# Side-chain recognition in a minibinder against a thioredoxin-dependent peroxiredoxin

The target is a thioredoxin-dependent peroxiredoxin from Alphaproteobacteria.

Target sequence: MLFFYPTDDTETCTKEACAFSEAVPEFDTRGVKLFGLSKDDLTSHGKFIRKYGLKMPLLSDESTSVINAFGSWGEKSLYGRKYMGTDRSTFIIDPQGQVRAEWRKVRIKNHVTEVLTAVTAFQA

Starting minibinder: SRVEEALRRARRNPTLRPQADILADYFRERPMSERQREAHLRRAIRELDGEEADFHREILRLV

Computed backbone of the complex, before any changes:
């Protein structure tokens, strides 16, 4: 499982990362490995992991090539001005590299539970 | 000002730089006291969602 998030150590991203980290044992029981991904560098990821005790790896995509390939590099707007950024998204990927489920423009409330439910349904 | 310094610090993060540039231009184009700028940050946190609220929250933290 791979989740894309905009920025290390902002409030929403921290809540999402901590929620997934607390659920690592439940994903492990189901044979699902968790990975987070953002355009932050490895130094930033290391600080983020240490600060909150995160239990899954964080991948760095500074060029945004992976983010863009998943369709998660999107146009955003602030005060009528456009800019590009990472759309919060989550993907369940099987061992053959196929995307089995995806969530885009994620709102984090209950999201970890929704992903766990989908994983369980695939294994039923 | 403290808000201007907070925005300069935020620009050091490439993921926040576009929003920091936009907010800096927004404040530059409008006559606001330092107190009014901080009040604007608090309003933005209440009125915006997700990442944009997070951005303004980060700026306020740096003030």
């Amino acid at each position: 499982m791979l989740f894309f998030y905009p920025t290390d150590d902002t409030e929403t991203c921290t809540k999402e990362a901590c929620a997934f980290s607390e659920a690592v044992p439940e994903f492990d029981t189901r044979g699902v490995k968790l990975f987070g991904l953002s355009k932050d560098d490895l130094t930033s990821h290391g600080k983020f992991i240490r600060k909150y005790g995160l239990k899954m790896p964080l991948l760095s995509d500074e060029s945004t090539s992976v983010i863009n390939a998943f369709g998660s590099w999107g146009e955003k707007s602030l005060y009528g001005r456009k800019y590009m950024g990472t759309d919060r998204s989550t993907f369940i990927i099987d061992p053959q590299g196929q995307v089995r489920a995806e969530w885009r423009k994620v709102r984090i409330k209950n999201h970890v539970t929704e992903v766990l439910t989908a994983v369980t349904a695939f294994q039923a | 000002s403290r808000v201007e310094e907070a925005l300069r610090r935020a620009r050091r993060n490439p993921t926040l730089r576009p929003q920091a540039d936009i907010l800096a231009d927004y404040f530059r184009e409008r006559p606001m006291s330092e107190r009014q700028r901080e009040a604007h940050l608090r309003r933005a946190i209440r009125e915006l969602d997700g990442e944009e609220a997070d951005f303004h929250r980060e700026i306020l933290r740096l003030v």

All structures and outcomes described here are predicted by a model, and none has been measured experimentally.

## Polar contacts of binder helices 3 and 4

E51K+E52H changes neighbouring glutamates in binder helix 4. E51 lies against target P6 and forms a salt bridge with target K76, while E52 rests on target L78 and hydrogen bonds to target Y83. The variant scores below the starting design, which remains the current lead. H52 preserves the hydrogen bond, but K51 brings a positive charge up to K76. Turning attraction into repulsion is the likelier cost.

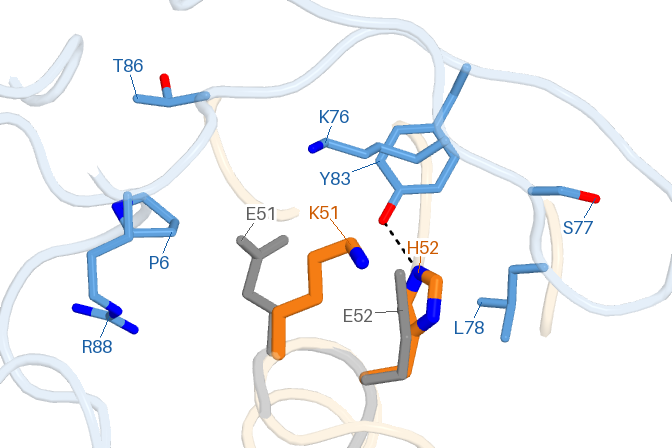
E51K+E52H near target K76, L78 and Y83, with old side chains in gray, new ones in orange and target residues in blue. In every panel, a dashed line is a polar contact in that particular model; the text goes by what most predictions agree on, which may be fewer bonds.

H40A+D54E acts on separate parts of the interface. H40, in helix 3, contacts and hydrogen bonds to target Y79. D54, in helix 4, nestles against target T10, E11 and T12, with hydrogen bonds to both threonines and the T12 backbone. Predicted affinity falls sharply. A40 makes no lasting contact, and the longer E54 reaches T10 and the nearby backbone but loses the bond to the T12 side chain. The target helix begins here, and aspartate is well suited to capping helix starts, though either substitution could explain the loss.

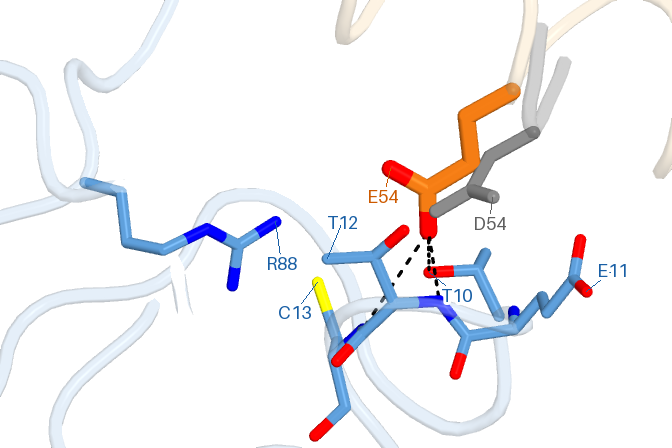
D54E beside target T10, E11, T12 and C13.

## Around target L78, Y79 and Y83

In binder helix 2, P18 leans on target Y83, and Q19 on both L78 and Y83. The substitutions P18E+Q19F are predicted to be strongly deleterious. The model cannot place this variant reliably, so there are no new contacts to interpret. A charge in place of proline or a ring in place of glutamine may fit poorly against this largely nonpolar patch.

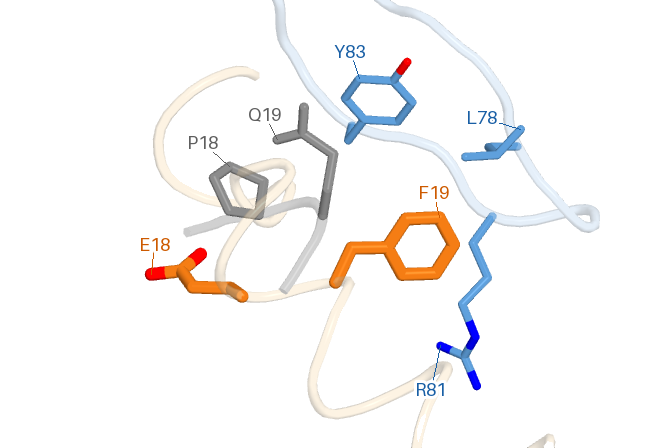
P18E+Q19F with target L78, R81 and Y83.

L23F+G50Y enlarges L23, which sits against target Y79 from helix 2, and G50, which only grazes target T12 from helix 4. The modelled interface deteriorates. Y50 reaches target T12 and R107 and hydrogen bonds to the I108 backbone, and binder D49 and E51 gain salt bridges. However, F23 scarcely meets Y79, and binder H56 leaves target L78. New contacts at the edge apparently fail to repay looser packing around L78 and Y79.

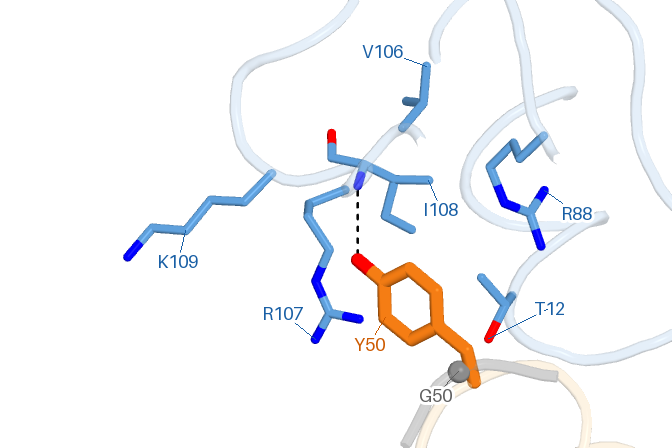
G50Y among target T12, R107 and I108.

Y26T+H56N shrinks the aromatic residues on either side of target Y79. Y26, in helix 2, lies against that tyrosine, while H56, in helix 4, hydrogen bonds to it and covers both it and L78. This variant scores far below the current lead. N56 keeps the hydrogen bond without the packing, T26 only brushes the target, and binder I22 also loses Y79. The tyrosine seems to need enclosure as well as a polar partner.

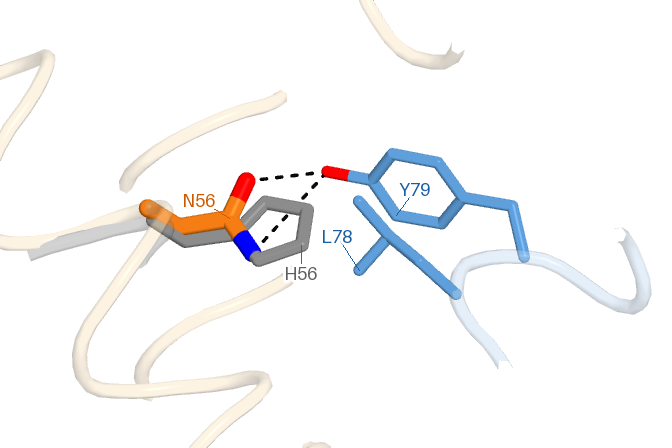
H56N next to target L78 and Y79.

Q19Y+E52L replaces polar binder residues that both touch target L78 and Y83, with E52 supplying a hydrogen bond to the tyrosine. Predicted affinity drops steeply, and no dependable binding mode emerges. Leucine cannot make that hydrogen bond and tyrosine may crowd position 19, but these remain inferences from chemistry alone.

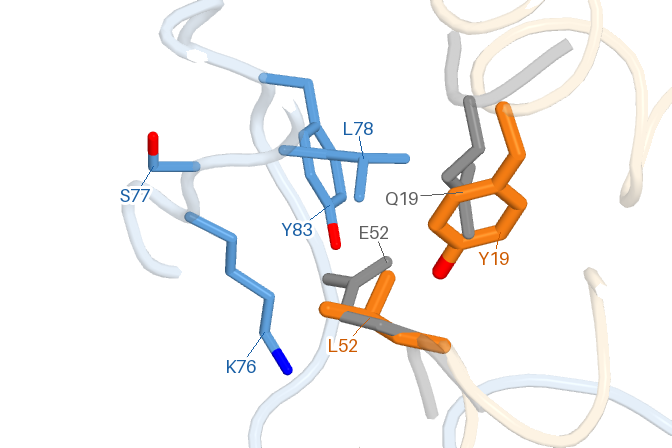
Q19Y+E52L near target S77, L78 and Y83.

## Binder positions 50 to 52 and the surrounding contacts

G50A+E51D adds a methyl group where glycine skims target T12 and shortens the acid that pairs with target K76. The modelled interface improves, and this variant becomes the current lead. D51 now forms salt bridges with both K76 and R88 of the target, and binder T15 gains a hydrogen bond to target D40. A50 still touches T12 only lightly, but alanine generally stabilizes a helix better than glycine. Charge placement and helix stability may both contribute.

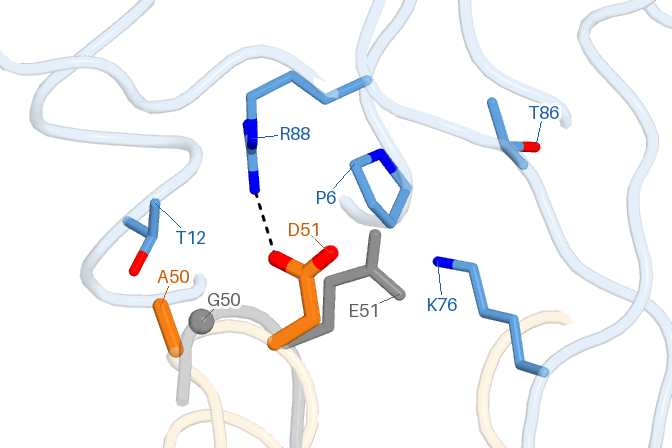
G50A+E51D with target P6, T12, K76 and R88.

E29L+D51S removes the charge from E29, which in the current lead pairs with target R81 from helix 2, and from D51, the partner of K76 and R88. The pair is predicted to be deleterious. L29 finds no stable contact, and S51 hardly reaches K76. These basic target residues appear to favor acidic partners, although the separate costs are unknown.

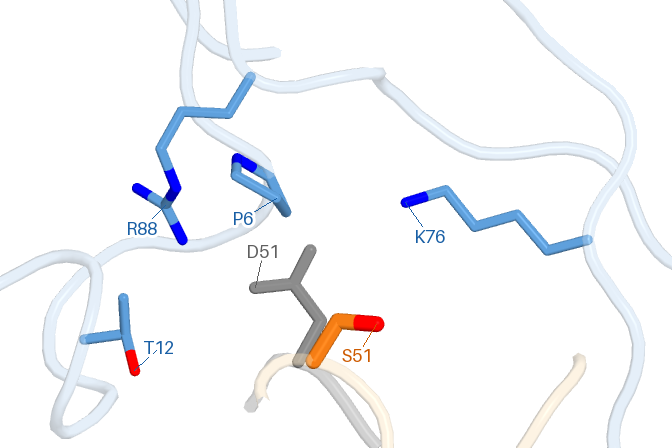
D51S near target K76 and R88.

Q19Y+E52D again changes the binder residues that share target L78 and Y83, this time keeping an acid at position 52. The result scores well below the current lead, by a large margin. D52 still hydrogen bonds to Y83 but no longer packs against it, Y19 meets Y83 without L78, and binder L16 and P18 lose their contacts. Q19Y has now accompanied large losses with different partners, which casts suspicion on its bulk without isolating it.

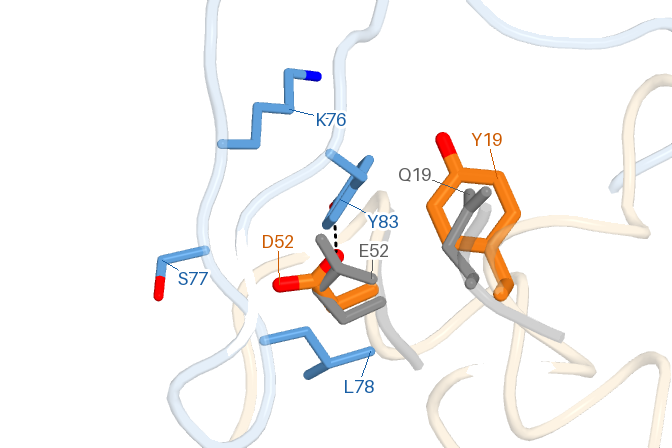
Q19Y+E52D beside target L78 and Y83.

P14G+A50G puts glycine at lightly engaged positions: P14, in the binder loop near target K39, and A50, near target T12. Predicted affinity falls. Both glycines keep the same faint contacts, and binder D51 and F55 even gain some packing, so the contacts do not explain the result. A more flexible backbone may be costlier to order on binding.

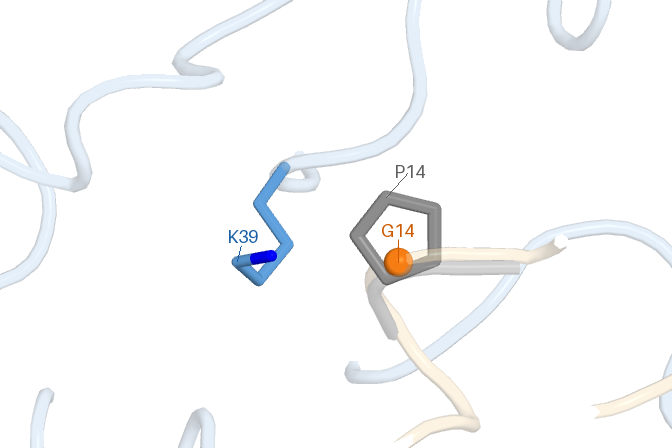
P14G near target K39.

## The binder loop and the helical faces

T15E+R57L alters T15, a loop residue that rests on target T7 and K39 and hydrogen bonds to D40, and R57, which forms a salt bridge from helix 4 to target E11. The modelled interface deteriorates. E15 pairs with K39 but also approaches the like-charged D40. L57 retains only packing against E11, whose salt bridge passes to binder R61. Since the target presents opposite charges side by side at K39 and D40, neutral threonine may be the better match.

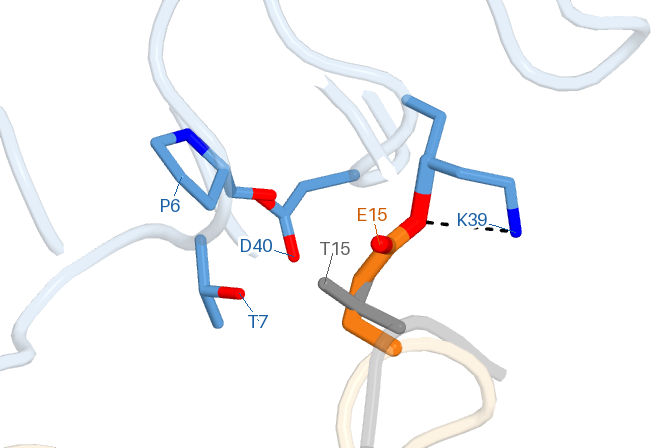
T15E with target T7, K39 and D40.

T15D+E52V tries a shorter acid in place of the same threonine and replaces the glutamate that contacts target L78 and hydrogen bonds to Y83. These substitutions are predicted to be highly deleterious. Like E15, D15 gains K39 at the price of facing D40. V52 touches only L78, and binder H56 no longer packs against target Y79. Repulsion in the loop and weaker engagement of the tyrosines probably add together.

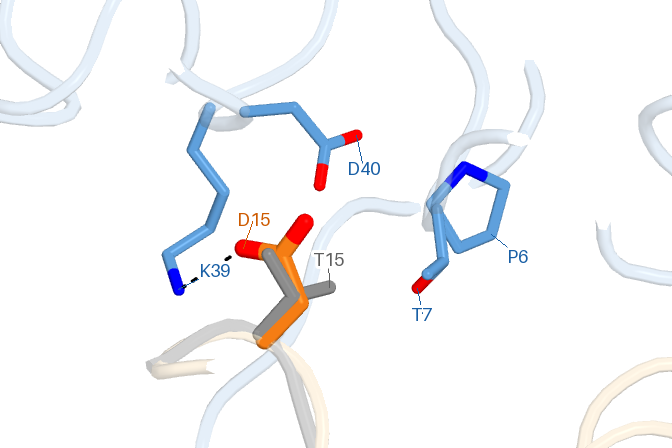
T15D with target T7, K39 and D40.

Q19N+D51Y shortens the glutamine lying across target L78 and Y83 and puts an aromatic ring in place of the acid between target K76 and R88. Predicted affinity falls a long way. The variant's position on the target is too uncertain for contacts to be assigned. Lost charge pairing would agree with the lysine and serine results at position 51, and asparagine may be too short at 19.

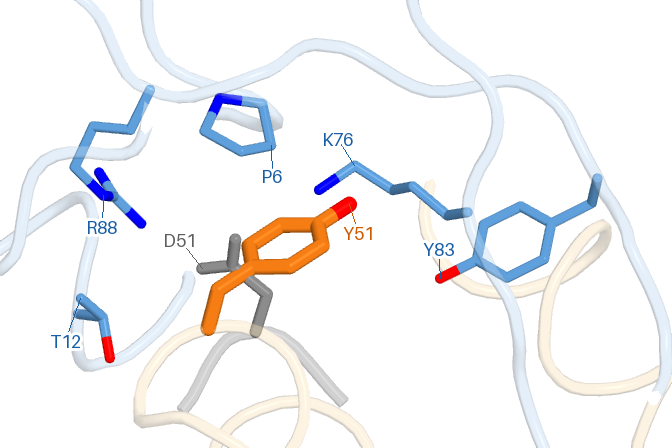
Q19N+D51Y, shown at D51Y with target P6, K76 and R88.

L23Q+D25N introduces amides into helix 2, where L23 contacts target Y79 and D25, in the current lead, lies just within reach of target R81. The modelled interface deteriorates markedly. The binder shifts on the target, neither new residue holds a contact, and binder I22 and H56 lose their packing against Y79. Together with L23F, this suggests that leucine suits position 23 in both shape and hydrophobicity, although D25N may share the cost.

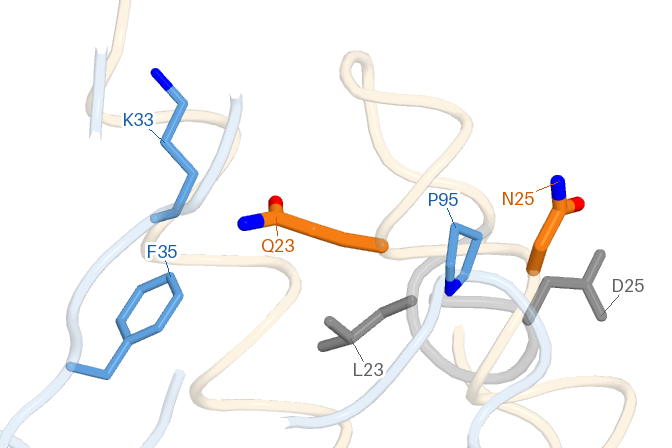
L23Q+D25N, with the old binder laid onto the new pose and target K33, F35 and P95 drawn.

L16V+E52Q trims the loop leucine that lies on target T7 and neutralizes the glutamate that contacts target L78 and Y83. The variant scores above the current lead and takes its place. Q52 keeps the hydrogen bond to Y83 and adds one to the backbone of target S77, while V16 only grazes T7. Binder D51 gives up K76 and settles against P6. Glutamine has the reach of glutamate but can donate as well as accept hydrogen bonds, which plausibly explains the gain, though L16V may also contribute.

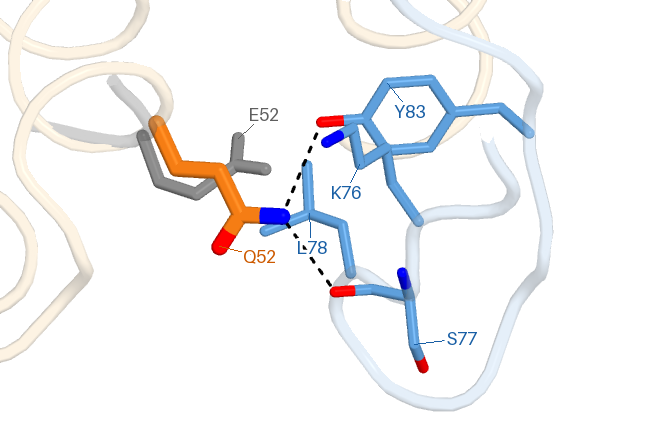
E52Q beside target S77, L78 and Y83.

P14F+Y26L replaces the loop proline at the fringe of target K39 and the helix 2 tyrosine that lies against target Y79. A large fall in predicted affinity follows, and the model finds no convincing placement for the binder. Contacts therefore offer no explanation, but the result echoes the earlier variants that gave up the proline at 14 or the aromatic ring at 26.

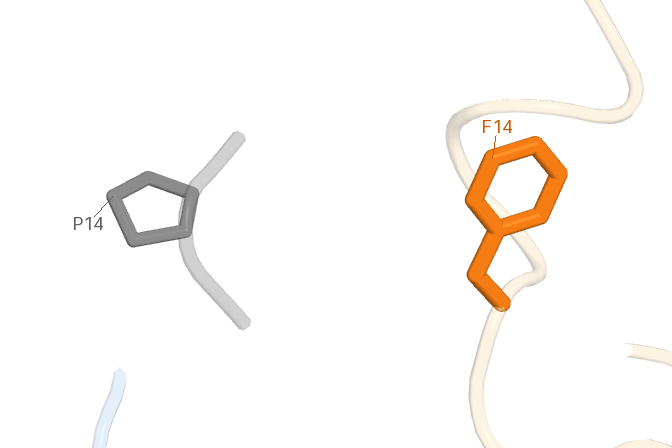
P14F, with the variant laid onto the earlier design's pose and no target residue close enough to be drawn.

## What the target wants from a binder

The best design carries L16V+G50A+E51D+E52Q. It scores far above the starting design, and its interface is predicted with confidence.

Final minibinder: SRVEEALRRARRNPTVRPQADILADYFRERPMSERQREAHLRRAIRELDADQADFHREILRLV

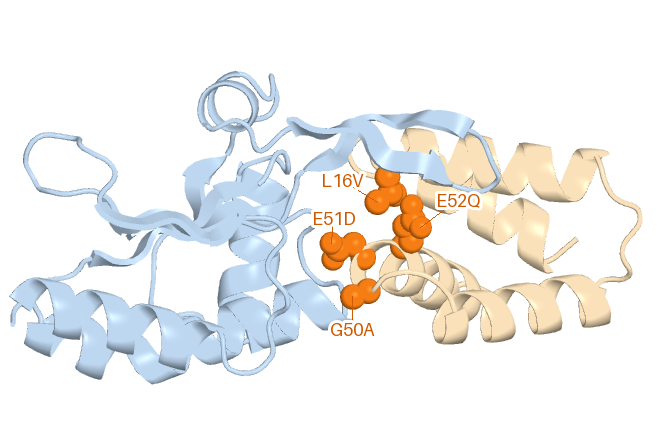
The whole final complex, with the target in pale blue, the binder in pale orange and the side chains that differ from the start as orange spheres.

Because the substitutions come in pairs, preferences at single positions are inferences. The predictions favor a close-fitting enclosure of target L78, Y79 and Y83. On the binder, P18, Q19 and I22 cover Y83, while I22, L23, Y26, H40 and H56 surround Y79, with the histidines adding hydrogen bonds. Glutamine is favored at 52, where it links Y83 and the S77 backbone.

Around this patch, the predictions favor aspartate at binder position 51 for target R88, aspartate at 54 for T10 and T12, acids at 25 and 29 for R81, and arginine at 57 for E11. Neutral threonine suits position 15, opposite target K39 and D40. Proline at 14 and alanine at 50 may help by steadying the binder's backbone.

The changes to avoid, on these predictions, are aromatic or shortened side chains at 19, loss of the leucine at 23 or the rings around Y79, acids at 15, non-acidic residues at 51 and aliphatic ones at 52. New peripheral contacts do not appear to make up for disturbing the fit around the target's tyrosines.